# Designing a minibinder for a DUF1794 domain-containing protein

The target is a DUF1794 domain-containing protein from the Bacteroidota/Chlorobiota group.

Target sequence: MKIKLLFTTLFFTLTISCFGQQSKSWDQWNWLIGEWKGEGSGQPGQGGGTFSFAYNLDHNIIERKSHSEYSATADKPLVIHDDLMFIYRDFAGNPSKAIYFDNEGHTIQYSISYAGKSIVMTSDKIPNVPVFRLTYTLLDHESINTQFEMSQDGVQFMTYIEGKSKKIK

Starting binder sequence: RGEVVMRLLAHLLAAGIQSASIRELPGGYVELVYKFDDGTEAEIPIKLDDDNTDAELEALAKEAKRELDEAKAEYRRRAQ

Backbone model:
């Protein structure tokens, strides 16, 4: 009887470990997967952008694509902003990193944290460079909030861009 | 123009302005917005040129800080 209980306990421990690692690594991203359109949070004459989050490379990464158009004015031509961001795993296998690129040559390395209904991406602190923070918050089944912030010390932030987006696919 | 606005943000932070937001307005303006606990807002316009220097942005940020501090002081007086 005592020997059988010992083997049963060991077996349950191994089973739990295997199950938890496989399923839970991407679960917090499921609500963000899809195509989204901003609800006109830009300036007058600027439309809401579109963006998508999709699995890629056999579910080993998530790829974000974004496209925004800023209408021409009397003083400026039409401006197109395109970016790519890849969400990926660290060496321990946690989806804790993202790398951002845009058509203006910017590159941002983010570390990811999770807080309830929010996915928070905070850029690495580099001397004399602002810290950027990008937050996606689930509002309801088809609506999210996007917030982009900047800080000097990584503690106190100002909001630059904030807006709601609706799921379109 | 987005680069000038991002540089302004850095100067606003350096001047000690935090927990606020900005929004772009027509005519080369950026509006600093601070929301008080009762939902009222202080709205401080900042006029930008296409090619502001860092010295000019620093001066604009310091003036915005002074205006924000005055708005906060007035809010505290009315709340008491």

All structures and binding changes described here are computed predictions, not experimental observations.

## Helix 1 and the target's hydrophobic strands

In the binder's first helix, V5 rests against target Y160, and L9 against target M150, M158 and Y160. Is the variant with V5A and L9K a weaker or stronger partner for the target?

Weaker, the prediction says, so the starting sequence remains the working design, the one each trial builds on and is compared with. The variant has no reliable bound structure. Lysine probably brings charge into a hydrophobic patch while alanine offers less surface to Y160, but this trial cannot separate the effects.

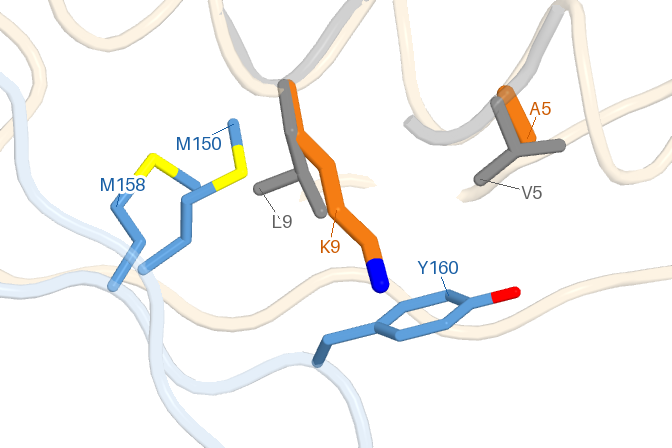
Binder mutations L9K and V5A are overlaid on the working design's pose near target M150, M158 and Y160, with old side chains gray, new ones orange and target residues blue. Here and below, any dashes link polar atoms that lie close in one sampled model; some don't hold up in repeat predictions, and the text doesn't count them.

The next trial puts an aromatic ring in place of the same leucine, beside target M150, M158 and Y160. Does L9F leave the binder's affinity intact?

No, predicted affinity drops, and L9 stays. The complex cannot be modelled with confidence. Hydrophobicity alone seems insufficient here, perhaps because a broad, rigid ring fits the space poorly.

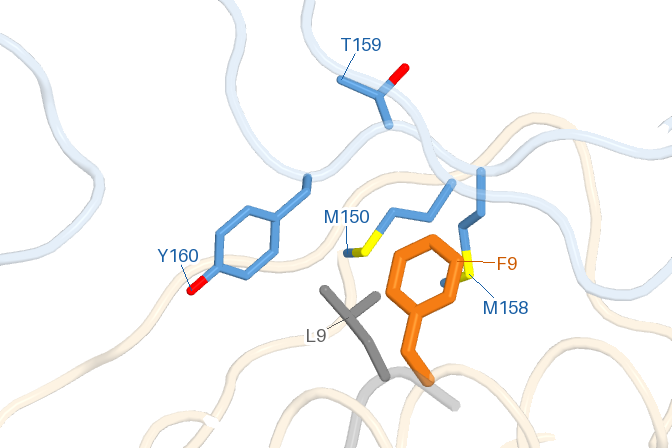
Binder mutation L9F is shown with target M150, M158, T159 and Y160.

## The rim and the paired backbone

Binder L25, in strand 1, has no persistent contact with the target. If the binder carried L25N, would its binding get stronger?

No, predicted binding would stay about the same, and the mutation is not kept. The asparagine just grazes target Q46, while binder I22 loses its packing against target Y160. Position 25 appears to contribute little.

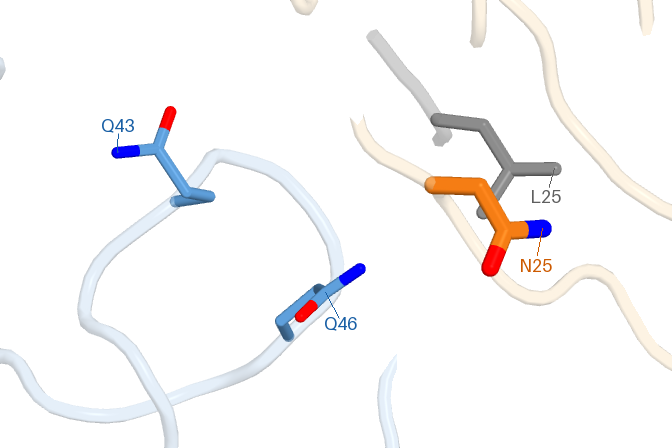
Binder mutation L25N is shown with target Q43 and Q46.

Binder A14, in helix 1, only brushes target Q152, while A20, in the loop that follows, forms a backbone-to-backbone hydrogen bond with target T159. What verdict describes the predicted binding consequence of A14M with A20V?

Decline. Both alanines stay, and no dependable pose emerges for the variant. Valine branches close to the main chain and might disturb the backbone pairing, though the methionine could also be responsible.

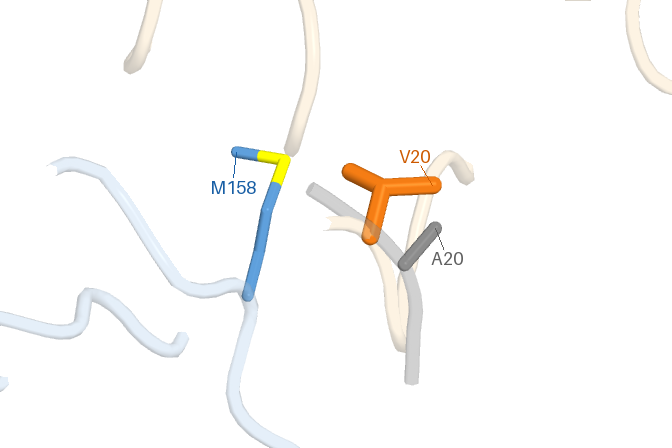
Binder mutation A20V is shown with target M158.

At the binder's N-terminus, R1 makes no lasting target contact. Suppose R1M were introduced: what would happen to binding?

Probably little change at all, according to the prediction, and R1 is retained. The variant's placement on the target is uncertain, so contacts offer no explanation, but the result suits a position outside the core of the interface.

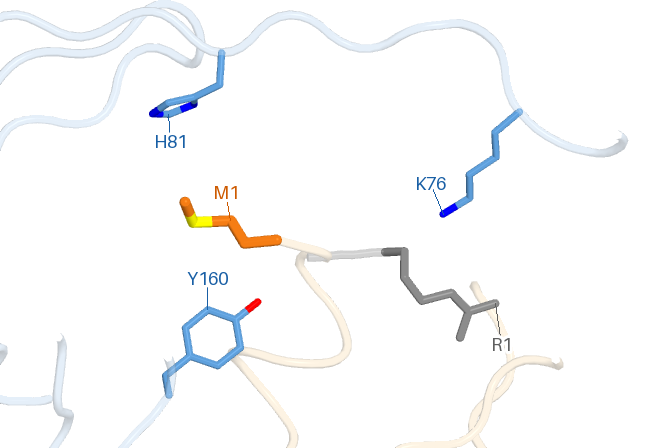
Binder mutation R1M is overlaid on the working design's pose near target K76, H81 and Y160.

## The surface around target M158

Binder L13, in helix 1, nestles among target M150, S151, Q152 and M158, and binder S21, in strand 1, lies against target T159. Would you expect L13D with S21E to loosen the binder's hold?

Yes, the predicted hold loosens, and neither mutation is kept. No trustworthy complex is available to inspect. Trading an enclosed leucine for a short, charged aspartate plausibly costs hydrophobic packing, but the glutamate's share is unknown.

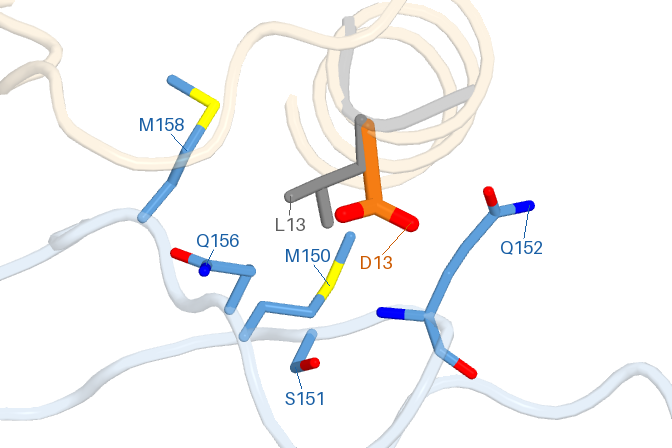
Binder mutation L13D is overlaid on the working design's pose near target M150, S151, Q152, Q156 and M158.

Binder A20 bonds to target T159 through its backbone and has only a methyl group as its side chain. Is the A20K variant a weaker or stronger partner?

Weaker, it appears from the prediction, so A20 stays. The bound arrangement is unresolved. Lysine has the same backbone groups as alanine, which suggests that its bulk or charge is hard to accommodate where the chains run so close.

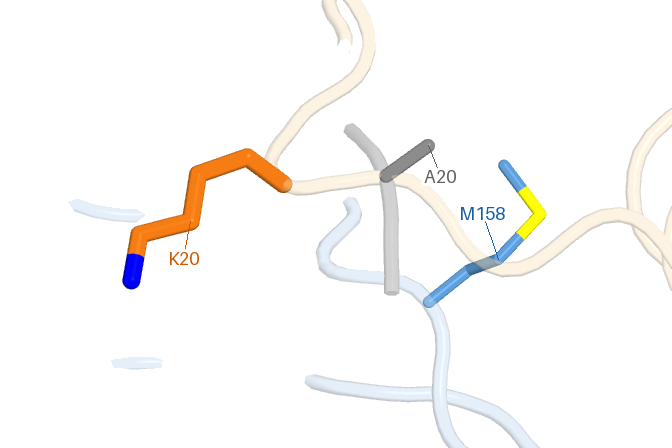
Binder mutation A20K is overlaid on the working design's pose near target M158.

Binder L12, in helix 1, leans on target M158. Does L12R leave affinity intact?

No, computed affinity falls, and the mutation is set aside. The variant cannot be placed reliably on the target. Arginine's charged tip is probably a poor substitute for leucine beside a nonpolar methionine.

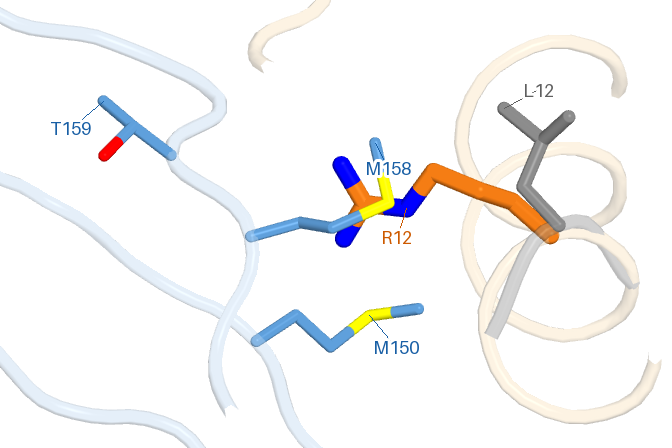
Binder mutation L12R is overlaid on the working design's pose near target M150, M158 and T159.

Binder L9 meets target M150, M158 and Y160, whereas binder A14 scarcely reaches target Q152. If the binder carried L9Y and A14L, would binding get stronger?

No, it is predicted to weaken instead, leaving the working design unchanged. There is no convincing pose to examine. Tyrosine may share phenylalanine's difficulty at position 9, although the larger residue at 14 cannot be ruled out.

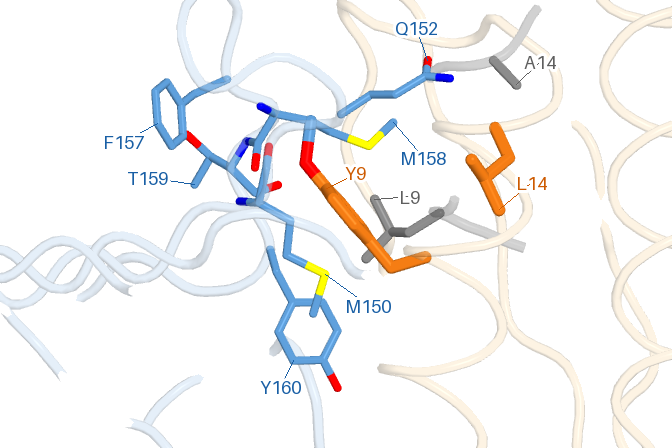
Binder mutations L9Y and A14L are shown with target residues including M150, Q152, M158 and Y160.

Binder L9 and L12 both touch target M158, and L9 also reaches target M150 and Y160. What verdict sums up the predicted effect of L9M with L12M?

Improvement, and a large one. Both mutations enter the working design. The methionines keep the leucines' partners, but contacts shift around them. Binder M6 gains target M150, binder I22 trades packing against target Y160 for M158, and binder E24 gains a hydrogen bond to target Y160. Flexible, unbranched side chains may let the helix settle more snugly while keeping the patch nonpolar. Neither mutation is tested alone, so the credit belongs to the pair.

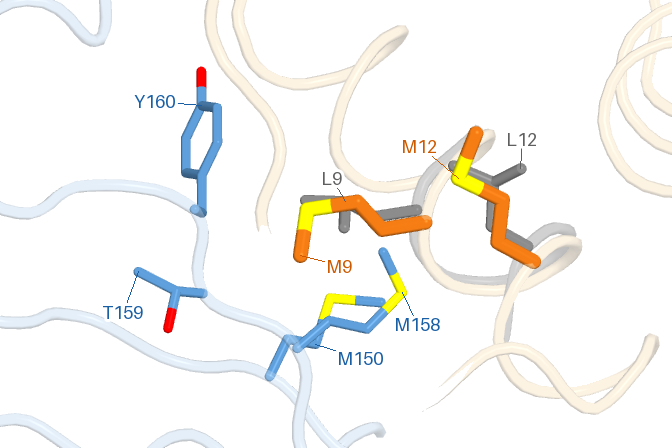
Binder mutations L9M and L12M are shown with target M150, M158, T159 and Y160.

## The loop after helix 1

In the new working design, binder Q18 both touches and hydrogen-bonds to target Q156. Suppose Q18S were introduced: what would happen to binding?

It is predicted to improve, and S18 is carried forward. Serine still touches Q156 but lacks the hydrogen bond, so the contacts do not explain the gain. One possibility is that a short side chain gives up less freedom on binding.

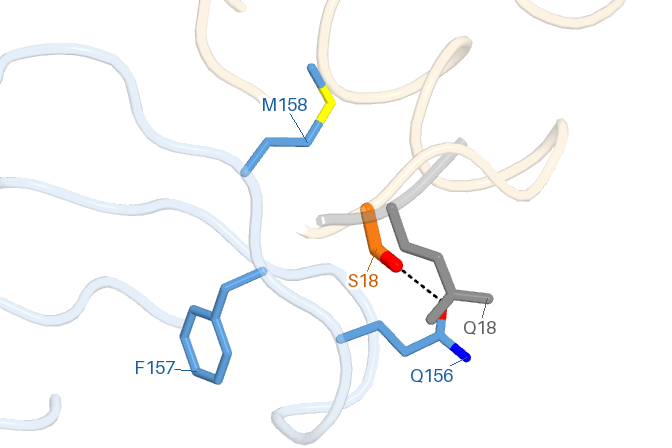
Binder mutation Q18S is shown with target Q156, F157 and M158.

Next door in the loop, binder I17 sits against target M158. Would you expect I17K to loosen the binder's hold?

Yes, the modelled hold loosens greatly, and I17 stays. The lysine lies against target Q156 instead of M158. The backbone hydrogen bonds from binder S19 and A20 to target F157 and T159 disappear, as does a contact between binder L13 and target F157. A new salt bridge from binder D50 to target K76 does not compensate. Isoleucine probably anchors the loop so that its backbone lines up with the target's.

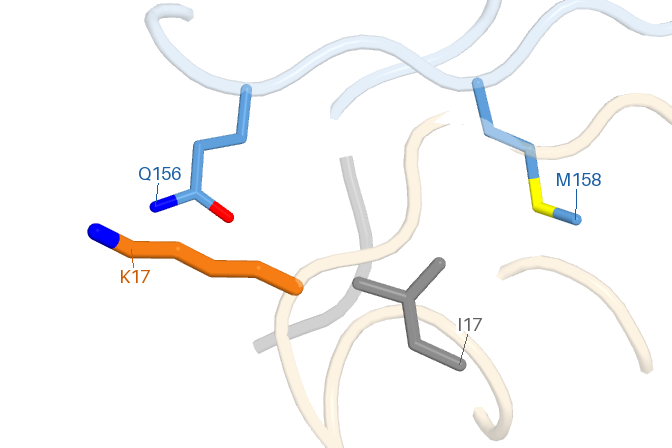
Binder mutation I17K is shown with target Q156 and M158.

Another trial places a polar, branched residue at binder A20, the backbone partner of target T159. Is the A20T variant a weaker or stronger partner?

Much weaker, by prediction, so alanine is retained. The backbone bond survives, but binder L13 loses touch with target F157. This modest change hardly explains so large a drop, though threonine's extra bulk may strain the loop's fit.

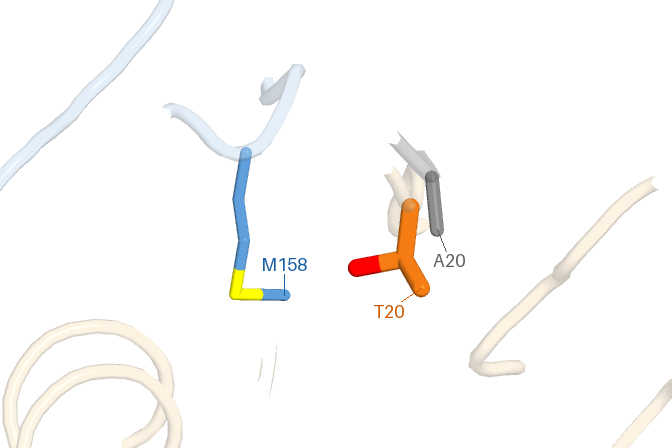
Binder mutation A20T is shown with target M158.

## The binder's strands and helix face

Binder V30, in strand 2, has no regular partner on the target. Does V30A leave affinity intact?

Yes, predicted affinity is about the same, and the working design keeps V30. The alanine likewise makes no steady contact. Elsewhere, binder E24 meets target P44 and binder D50 forms a salt bridge with target K76, which suggests that extra peripheral contacts need not bring a benefit.

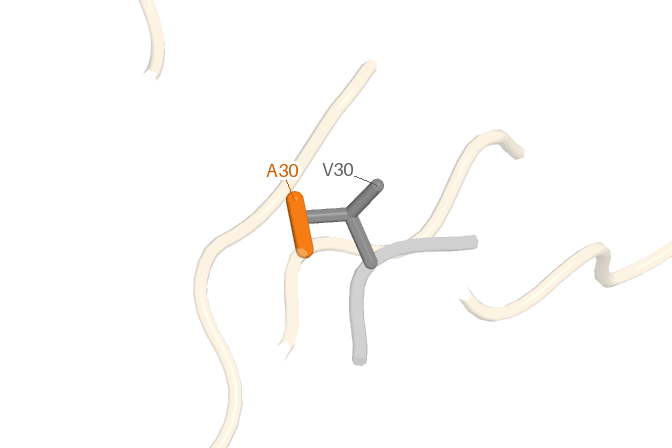
Binder mutation V30A is shown, with no target residue near enough to draw.

On helix 1 of the working design, L13 contacts target M150, S151, Q152, F157 and M158. If the binder carried L13I, would binding get stronger?

No, predicted binding would weaken sharply, so L13 stays. Isoleucine keeps the other partners but misses F157, and the salt bridge between binder D50 and target K76 appears again. Since the residues are isomers, shape is the likely cause: isoleucine branches nearer the backbone, which alters its reach and suits a helix less well.

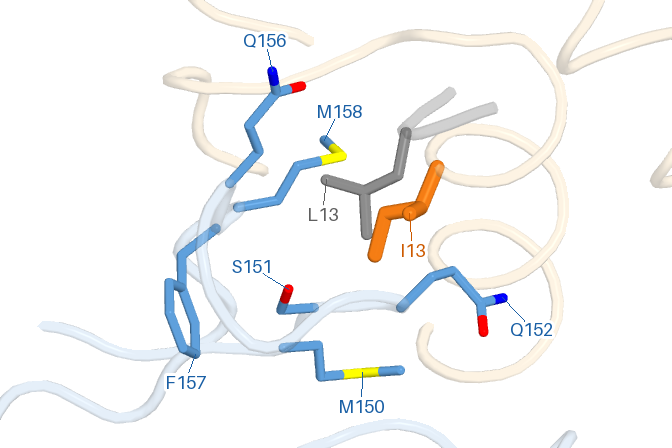
Binder mutation L13I is shown with target residues including M150, S151, Q152, F157 and M158.

In strand 1 of the working design, E24 makes a backbone hydrogen bond to target Q46. What verdict describes the predicted consequence of E24H?

Improvement. H24 joins the working design. It preserves the bond to Q46, packs against target G45 and Y160, and hydrogen-bonds to the backbone of Y160. Binder M6 also gains contact with target F148. Histidine's compact ring offers both a flat surface and hydrogen-bonding nitrogens, which likely helps it bridge the target's loop and strand.

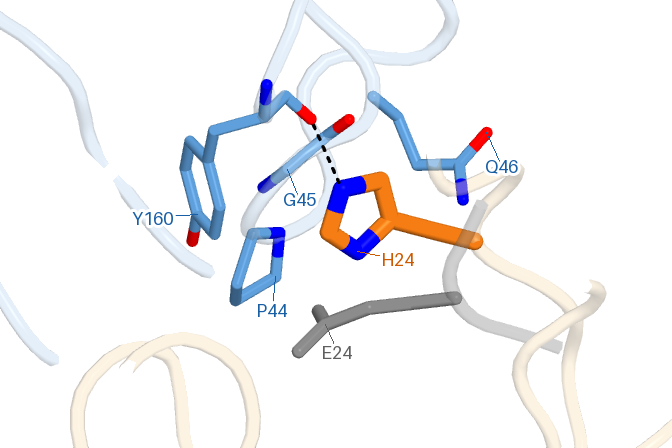
Binder mutation E24H is shown with target P44, G45, Q46 and Y160.

Binder M9 lies among target M150, M158 and Y160, while binder A20 pairs with the backbone of target T159. Suppose M9F and A20F were introduced together: what would happen to binding?

It is expected to weaken severely, and neither mutation is adopted. No credible bound structure results. Either ring might crowd the interface, in line with the earlier trials at both positions, but their contributions cannot be told apart.

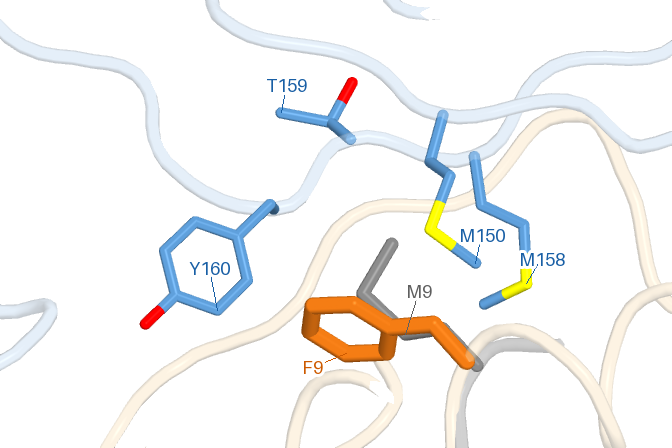
Binder mutation M9F is overlaid on the working design's pose near target M150, M158, T159 and Y160.

Isoleucine would keep binder position 20 nonpolar, where alanine now bonds to the backbone of target T159. Would you expect A20I alone to loosen the hold?

Yes, the predicted hold becomes far looser, and A20 stays. The variant's pose is uncertain. Lysine, threonine and isoleucine each fare worse as single mutations despite their different chemistry, so limited room is the simplest inference.

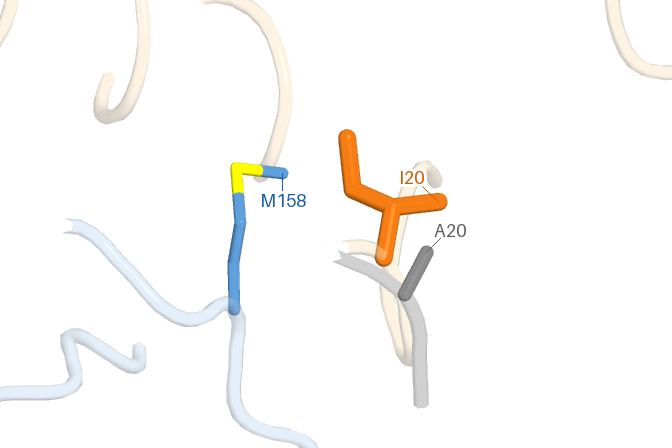
Binder mutation A20I is shown with target M158.

## The whole interface

The best design in the series carries L9M, L12M, Q18S and E24H. Its predicted binding is far better than that of the start, and its interface is modelled with confidence.

Final binder sequence: RGEVVMRLMAHMLAAGISSASIRHLPGGYVELVYKFDDGTEAEIPIKLDDDNTDAELEALAKEAKRELDEAKAEYRRRAQ

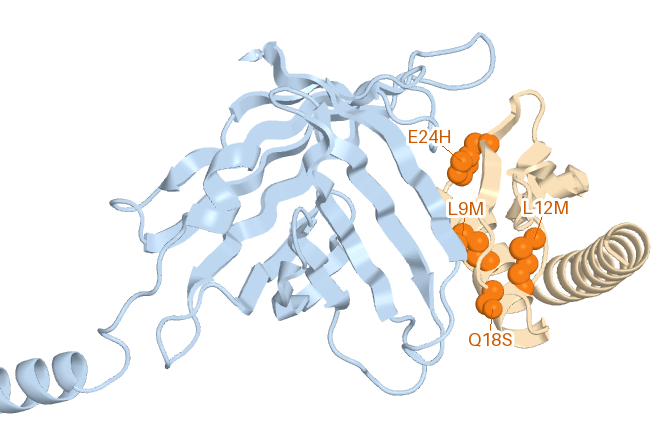
The final complex is shown with the target pale blue, the binder pale orange and the side chains that differ from the start as orange spheres.

The predictions favor a nonpolar helix face over target M150, M158 and Y160. On the binder, that means flexible methionines at 9 and 12, supported as a pair, and leucine at 13, where even isoleucine fares poorly. Binder V5 and M6 extend this surface, although neither is tested alone.

They also favor backbone pairing of binder S19 with target F157, and of binder A20 and I22 with target T159. The preferred binder loop has a hydrophobic isoleucine at 17, a short serine at 18 and a small alanine at 20. Beyond it, histidine at binder position 24 links the target's G45 and Q46 to Y160.

The changes to avoid, by these predictions, are positive charge at binder positions 12 and 17, an aromatic ring at 9 and side chains larger than alanine at 20. Charge at 9 or 13 is also suspect, though tried only alongside other mutations. The substitutions tried at 1, 25 and 30 make little difference, so the computed preferences center on close fit against the target's hydrophobic strands and their exposed backbone.